Researcher: The target is a ParB/Sulfiredoxin domain-containing protein from Pseudomonadota: MFSSVPSAASTEKWPADCIARWPIERLIPYARNARTHSDARVDQIAASIREWGWTNPVLVGEDGTIIAGHGRVLGARKLRLSDVPVMVAAGWSEAQKKAYTIADNKLSLNAG

The starting antibody Fv, numbered sequentially along each chain, is: VH: QVQLVQSGAEVKKPGSSVKVSCKASGGTFSNYYISWVRQAPGQGLEWMGWINPSSGTTNYAQKFQGRVIITADESSNTAYMELNSLKSEDTAVYYCAKRDTERINGLRALDEGGFDIWGQGTMVTVSS VL: DIVLTQTPLSLPVSLGDQASISCRSSQSLDEFGFPILYHWYLQKPGQSPKLLIYKASNRASGVPDRFSGSGSGTDFTLKISRVEAEDLGVYFCSQELGALLITFGAGTKLELK

Modelled complex:
Amino acid sequence: MFSSVPSAASTEKWPADCIARWPIERLIPYARNARTHSDARVDQIAASIREWGWTNPVLVGEDGTIIAGHGRVLGARKLRLSDVPVMVAAGWSEAQKKAYTIADNKLSLNAG
Amino acid sequence: QVQLVQSGAEVKKPGSSVKVSCKASGGTFSNYYISWVRQAPGQGLEWMGWINPSSGTTNYAQKFQGRVIITADESSNTAYMELNSLKSEDTAVYYCAKRDTERINGLRALDEGGFDIWGQGTMVTVSS
Amino acid sequence: DIVLTQTPLSLPVSLGDQASISCRSSQSLDEFGFPILYHWYLQKPGQSPKLLIYKASNRASGVPDRFSGSGSGTDFTLKISRVEAEDLGVYFCSQELGALLITFGAGTKLELK
């Protein structure tokens, strides 16, 4: 999928104005997903963060529930980070949440 | 050699606010997480919250949420703790304490070492 | 809520005695499944707390080897093999959940009989 960067047409608060740093303890793991990542996979994610830095913000609800990026949160806990970049999905449509999750999953696979 | 030097003792009336400072000397201030811990006379230690000075991120203990504001000023290597709506029960010695961090590609990781350096404490007395 | 229970609250000793202080937590893992970290501090009269033991069993810099920490899961112990006068004061255990949420035990006063 090729497209020019739609800088002016994408005036939503996706850019830096929507990104915050939250303490990890404010994030609520989705209980059904707590064990979807092996220790080896968490180690790979932690190693990727150490080598290349943080990529996409973790997508969270207003209550702190993790919508996308759970593996990176586990990697951050392994590294003992105190806070992580988040994007709060306040007022986001289900389509926007799904699109972010799909893009985030693709980046996670490529970073691996 | 890192030292944390706190502002002097204060006497406050109920309903007012106090702002205690904690100045770090030695080391690199942005490499420290600063916590605030208080101790009422004859009592134990009570953690209030922390700040990551490099990001400005804070986290507060539930008991103090809404009453405490922790800030940091990297240019002066100083952290601050402000406690609002003071009551006599807030009479205590207030300590700042630090944790070391490791830089990981623009992020900060806490070591596993606990609070290795503490300020000397600031007595805050709340009385009418 | 994670609760730290210290026992005893008061420990009278004679100099040269062995001393043992216990700390028990209500849970051993945080909500992401990582181990909770445990530390020990000593507060001497009129002084700020000082770190003695971090991560359950590691002595902080400058701490004599008569201090040792042990334990796993939810039960942790601080031992002093031979109590000296400079060891008197209040001992606090602490736990940290994810490095970010900290709870202290109520303290154990080590004092002369």
């Amino acid at each position: 999928m090729f497209s020019s960067v739609p800088s002016a047409a994408s005036t939503e608060k996706w850019p830096a104005d929507c990104i915050a740093r939250w303490p990890i303890e404010r994030l609520i793991p989705y209980a059904r997903n707590a064990r979807t990542h092996s220790d080896a996979r968490v180690d790979q994610i932690a190693a990727s963060i150490r080598e290349w830095g943080w990529t996409n913000p973790v997508l969270v609800g207003e209550d702190g529930t993790i919508i996308a990026g759970h593996g990176r949160v586990l990697g951050a806990r392994k590294l003992r980070l105190s806070d992580v970049p988040v994007m709060v999905a306040a007022g986001w449509s289900e389509a926007q949440k799904k699109a972010y999750t799909i893009a985030d999953n693709k980046l996670s696979l490529n970073a691996g | 050699q890192v030292q944390l030097v706190q502002s002097g003792a204060e006497v406050k009336k109920p309903g007012s606010s106090v702002k205690v400072s904690c100045k770090a000397s030695g080391g690199t201030f942005s490499n420290y997480y600063i916590s605030w811990v208080r101790q009422a006379p004859g009592q134990g230690l009570e953690w209030m919250g922390w700040i990551n000075p490099s990001s400005g991120t804070t986290n507060y203990a539930q008991k103090f949420q809404g009453r405490v504001i922790i800030t940091a000023d990297e240019s002066s290597n100083t952290a601050y703790m402000e406690l609002n709506s003071l009551k006599s029960e807030d009479t205590a010695v207030y300590y700042c304490a630090k944790r070391d961090t490791e830089r990981i590609n623009g992020l900060r990781a806490l070591d596993e070492g606990g609070f290795d350096i503490w300020g000397q404490g600031t007595m805050v007395t709340v009385s009418s | 809520d994670i609760v730290l229970t210290q026992t005893p609250l008061s420990l009278p000793v004679s100099l040269g005695d062995q001393a043992s202080i216990s700390c028990r937590s209500s849970q051993s893992l945080d909500e992401f499944g990582f181990p909770i970290l445990y530390h020990w501090y000593l507060q001497k009269p009129g002084q700020s707390p000082k770190l003695l033991i971090y991560k359950a069993s590691n002595r902080a810099s400058g701490v004599p080897d008569r201090f040792s920490g042990s334990g796993s899961g939810t039960d942790f112990t601080l031992k002093i093999s031979r109590v000296e006068a400079e060891d008197l004061g209040v001992y606090f255990c602490s736990q940290e959940l994810g490095a970010l949420l900290i709870t202290f035990g109520a303290g154990t006063k080590l004092e002369l009989k």

Modeller: All structures and binding effects here are computed estimates that would need confirming by experiment.

Researcher: What do VL F32->Y in CDR-L1 and VL L100->Y in CDR-L3 do?

Modeller: Computed binding stays about level, so the starting design remains the reference. VL Y100 reaches target I24, E25, R77 and S82 and hydrogen-bonds to the target L81 backbone, whereas leucine only grazed the surface. VL Y32, however, loses phenylalanine's contacts with target L27 and I66. Gain and loss may cancel.

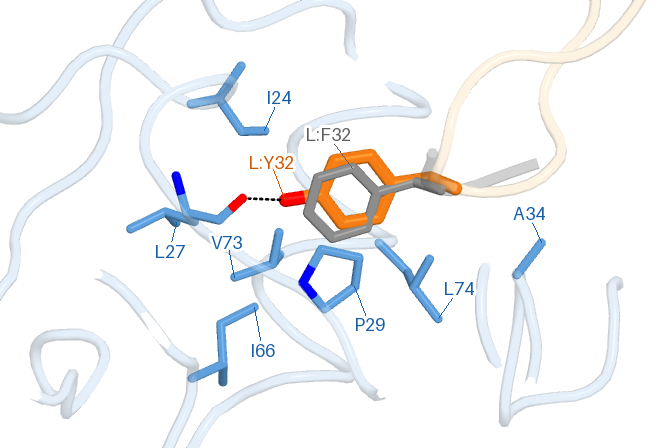
VL F32->Y near target L27, P29, I66 and L74, with the old side chain gray, the new one orange and target residues blue. These views use one predicted model apiece and draw its polar contacts as dashes; the description keeps to bonds found in a majority of the models.

Researcher: What about VH L107->T and E112->Y, both in CDR-H3?

Modeller: Computed binding goes down sharply. In the reference, VH L107 rests against hydrophobic target W54 and L81, and VH E112 lies against target R80. A smaller, polar threonine and the loss of a negative charge could weaken both sites, but the variant has no reliable pose to check.

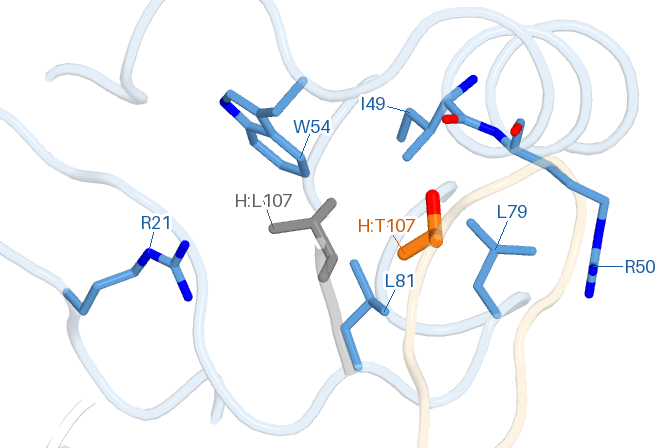
VH L107->T, overlaid on the reference pose, near target I49, W54, L79 and L81.

Researcher: And VH E112->M with VL L97->Y in CDR-L3?

Modeller: This pair is predicted to diminish binding greatly, and its placement is uncertain. Methionine removes the charge beside target R80, while tyrosine adds bulk where leucine just brushed target E25. Either could be responsible.

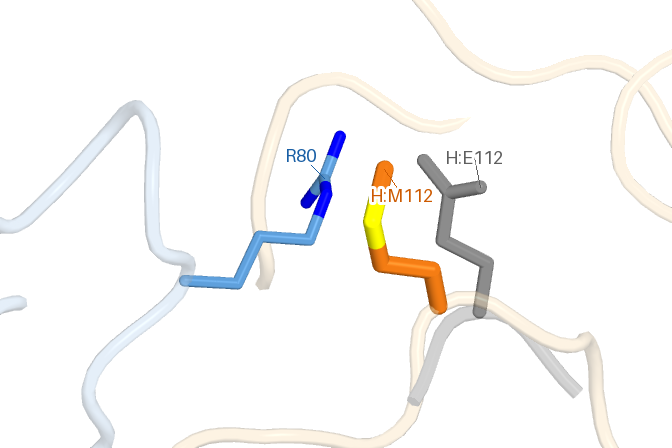
VH E112->M beside target R80.

Researcher: Suppose CDR-L1 takes VL D30->N, F34->L and L37->W.

Modeller: Computed binding drops steeply, with no dependable complex. Asparagine cannot keep the salt bridge from VL D30 to target R77, and leucine offers less surface than the ring lying on target L74, R77 and K78. Tryptophan may also crowd the spot near target R80.

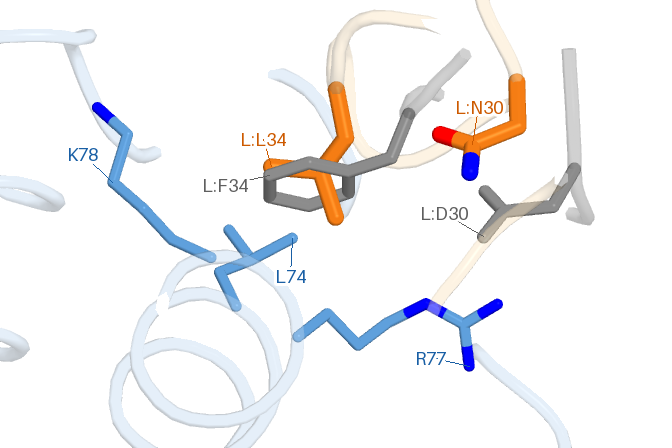
VL F34->L and D30->N with target L74, R77 and K78.

Researcher: How do VH L110->M and D111->S in CDR-H3 fare with VL F34->Y?

Modeller: They are predicted to diminish binding severely. In the reference, both VH residues hydrogen-bond to target R80 through their backbones, and VL F34 lies against the neighbouring target helix. New side chains might shift that arrangement, but without a trustworthy pose the cause is unclear.

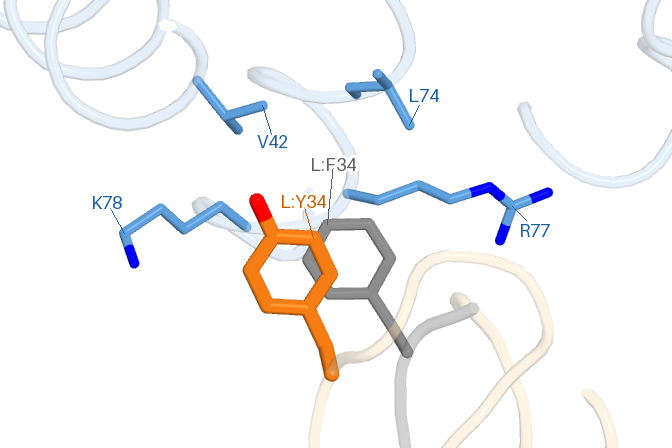
VL F34->Y near target V42, L74, R77 and K78.

Researcher: What happens with VH N105->R and R108->S in CDR-H3?

Modeller: Computed binding goes up, and this variant becomes the reference. At VH 105, the hydrogen bond moves from the backbone of target R50 to that of E51, and arginine adds contact with target W52. VH S108 bonds backbone to backbone with target S82, which the old arginine scarcely reached, although VH Y33 loses its own bond there. A small side chain may let the loop settle closer, but neither mutation is tested alone.

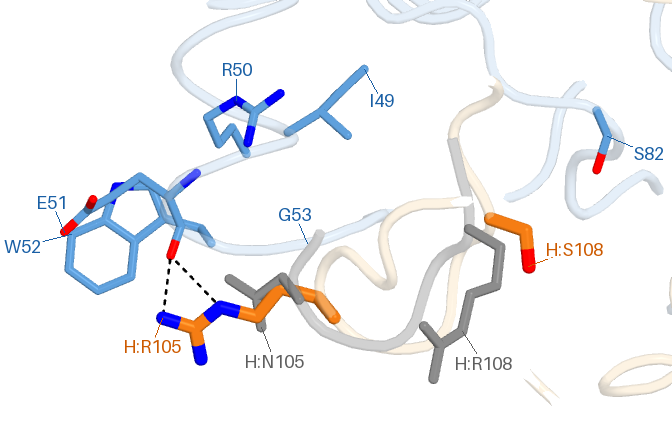
VH N105->R and R108->S with target R50, E51, W52, G53 and S82.

Researcher: From there, what about VH S108->V with VL G33->S in CDR-L1?

Modeller: Computed binding goes far down. Valine keeps the backbone pairing with target S82 but loses the other hydrogen bond to it. VL S33 makes little contact, like the glycine, yet nearby VL D30 loses its salt bridge to target R77 and VL F34 leaves target K78. That suggests the loop's shape depends on glycine.

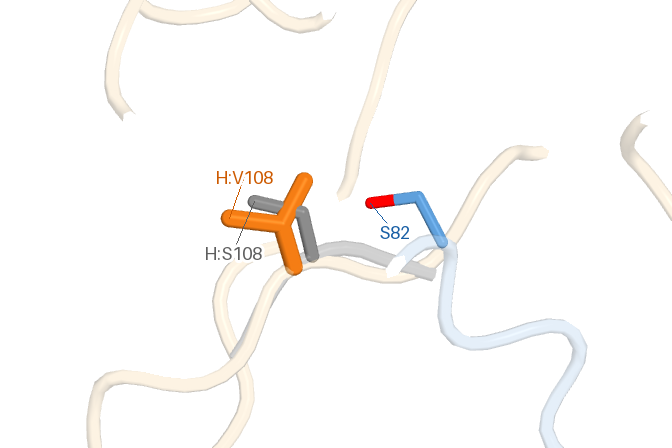
VH S108->V beside target S82.

Researcher: And VH Y33->F in CDR-H1, together with VH D111->S and VL F34->Y?

Modeller: These are predicted to boost binding, and all three join the reference. VH F33 settles against target S82, which tyrosine only skimmed, and VH S111 keeps the backbone bond to target R80. VL Y34 gives up target R35 but hydrogen-bonds to the target L74 backbone, presumably through its hydroxyl. VH S55 and T57 also gain contact with target R21. Two of these mutations appeared with VH L110->M, which casts suspicion on that methionine, though the backgrounds differ.

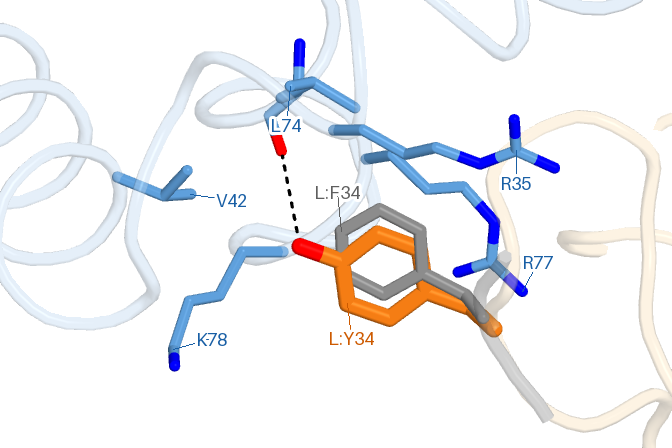
VL F34->Y among target R35, V42, L74, R77 and K78.

Researcher: What comes of VH S108->D and E112->I?

Modeller: Computed binding goes down. Aspartate preserves the backbone pairing with target S82 but sits close to target D83, which probably repels it. Isoleucine still touches target R80, without a complementary charge, and VH S55 and T57 lose target R21.

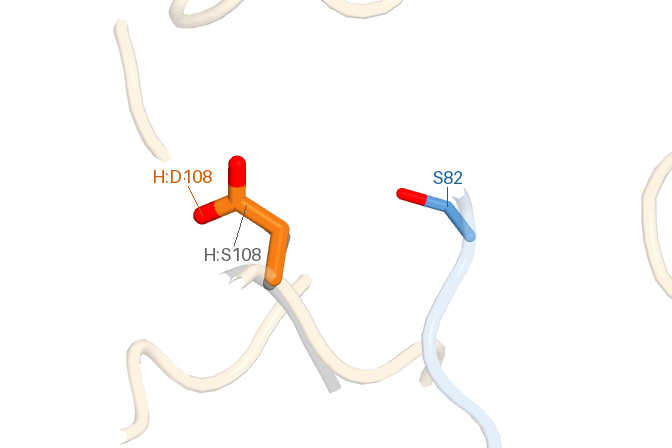
VH S108->D beside target S82.

Researcher: How about VH S108->P and E112->Q, plus VL G98->R in CDR-L3?

Modeller: Binding is predicted to diminish markedly. Proline retains the pairing with target S82, glutamine stays on target R80, and arginine, like the glycine, hardly meets the target, so these contacts explain little. Elsewhere, VH W50 leaves target P23 and VH N52 loses its bond to target D83, although other contacts form.

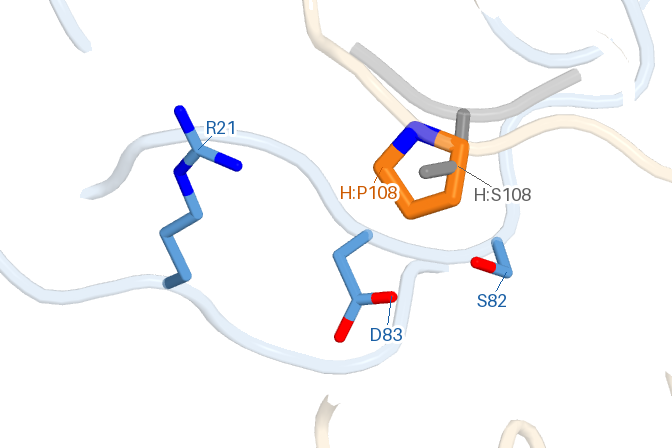
VH S108->P near target R21, S82 and D83.

Researcher: What does VH T57->Y in CDR-H2 do alongside VH E112->D?

Modeller: The pair is predicted to diminish binding. Threonine fits against target R21, W22, P23 and D83, while the bulkier tyrosine keeps only P23, and VH S55 loses its bond to target D83. Aspartate no longer holds steady contact with target R80, suggesting that reach matters as well as charge.

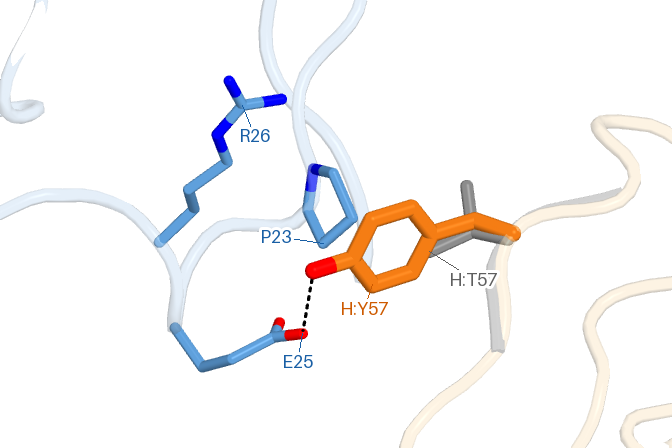
VH T57->Y near target P23, E25 and R26, with the old binder overlaid on the new pose.

Researcher: And VH S55->L in CDR-H2 with VH G106->R and S108->D in CDR-H3?

Modeller: Computed binding falls a long way, and no convincing pose emerges. Leucine lacks serine's hydroxyl for bonding to target D83. Arginine may crowd the place where glycine's backbone bonds to target R21, and aspartate again risks repulsion from target D83.

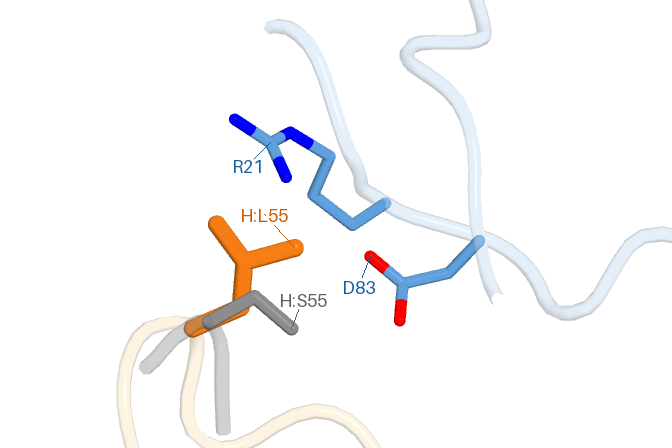
VH S55->L, overlaid on the reference pose, with target R21 and D83.

Researcher: What about VH G106->T with VL Y34->H?

Modeller: Here computed binding goes down. Threonine keeps the backbone bond to target R21 and adds another, though VH T57 loses that residue. Histidine stays on target R77 but gives up tyrosine's bond to target L74 and contact with K78, plausibly outweighing the gain.

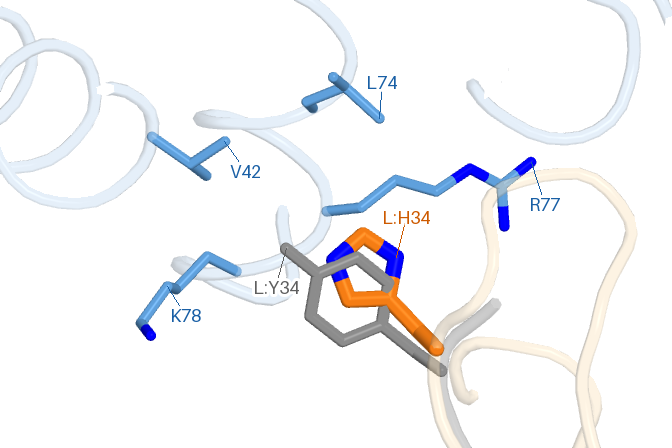
VL Y34->H near target V42, L74, R77 and K78.

Researcher: How do VL F32->D in CDR-L1 and VL A99->T in CDR-L3 fare?

Modeller: They are predicted to boost binding, giving a new reference. VL D32 trades the ring's hydrophobic contacts with target P29, V73 and L74 for a bond from its backbone to target R77. VL T99 rests on target R80, which alanine hardly reached. VH I104 and A109 gain target L79 and L81 respectively, while CDR-H2 loses some contact with target R21 and P23. The benefit may come from a closer fit around target R80, but the two mutations cannot be separated.

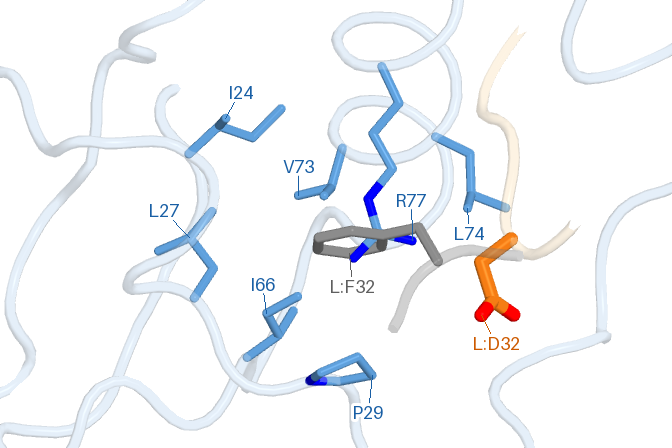
VL F32->D near target P29, V73, L74 and R77.

Researcher: Which design is best overall?

Modeller: That one, carrying VH Y33->F, N105->R, R108->S and D111->S with VL F32->D, F34->Y and A99->T. Its computed binding is far above the start, with moderate confidence in the modelled interface. Its sequence is: VH: QVQLVQSGAEVKKPGSSVKVSCKASGGTFSNYFISWVRQAPGQGLEWMGWINPSSGTTNYAQKFQGRVIITADESSNTAYMELNSLKSEDTAVYYCAKRDTERIRGLSALSEGGFDIWGQGTMVTVSS VL: DIVLTQTPLSLPVSLGDQASISCRSSQSLDEDGYPILYHWYLQKPGQSPKLLIYKASNRASGVPDRFSGSGSGTDFTLKISRVEAEDLGVYFCSQELGTLLITFGAGTKLELK

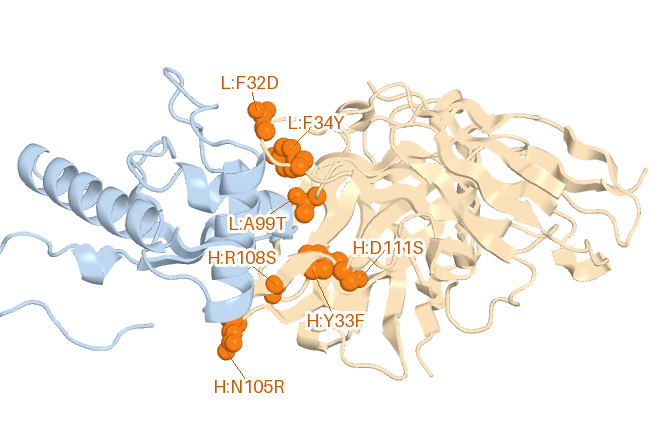
The whole final complex, with the target pale blue, the binder pale orange and side chains that differ from the start as orange spheres.

Researcher: So what does this target want from a binder?

Modeller: The predictions favor a CDR-H3 whose backbone bonds to target R80 and S82, with small serines at VH 108 and 111 and leucine at VH 110. Hydrophobic VH I104 and L107 cover target L79, L81 and W54, while VH R105 reaches the target E51 backbone. Acidic VH E102 and VL E96 pair with target R50 and R80 respectively, and small polar VH N52, S55 and T57 bond to target D83. VL D32 and Y34 engage target R77, and VL T99 adds contact with target R80.

The predictions argue against bulk at VH 55 and 57, negative charge near target D83, smaller side chains at VL 34, and replacing the glycines at VH 106, VL 33 and VL 98. Every variant replacing VH E112 also lowers computed binding, although that residue makes no clear contact in the final complex. Because the mutations always come in groups, each of these preferences is an inference.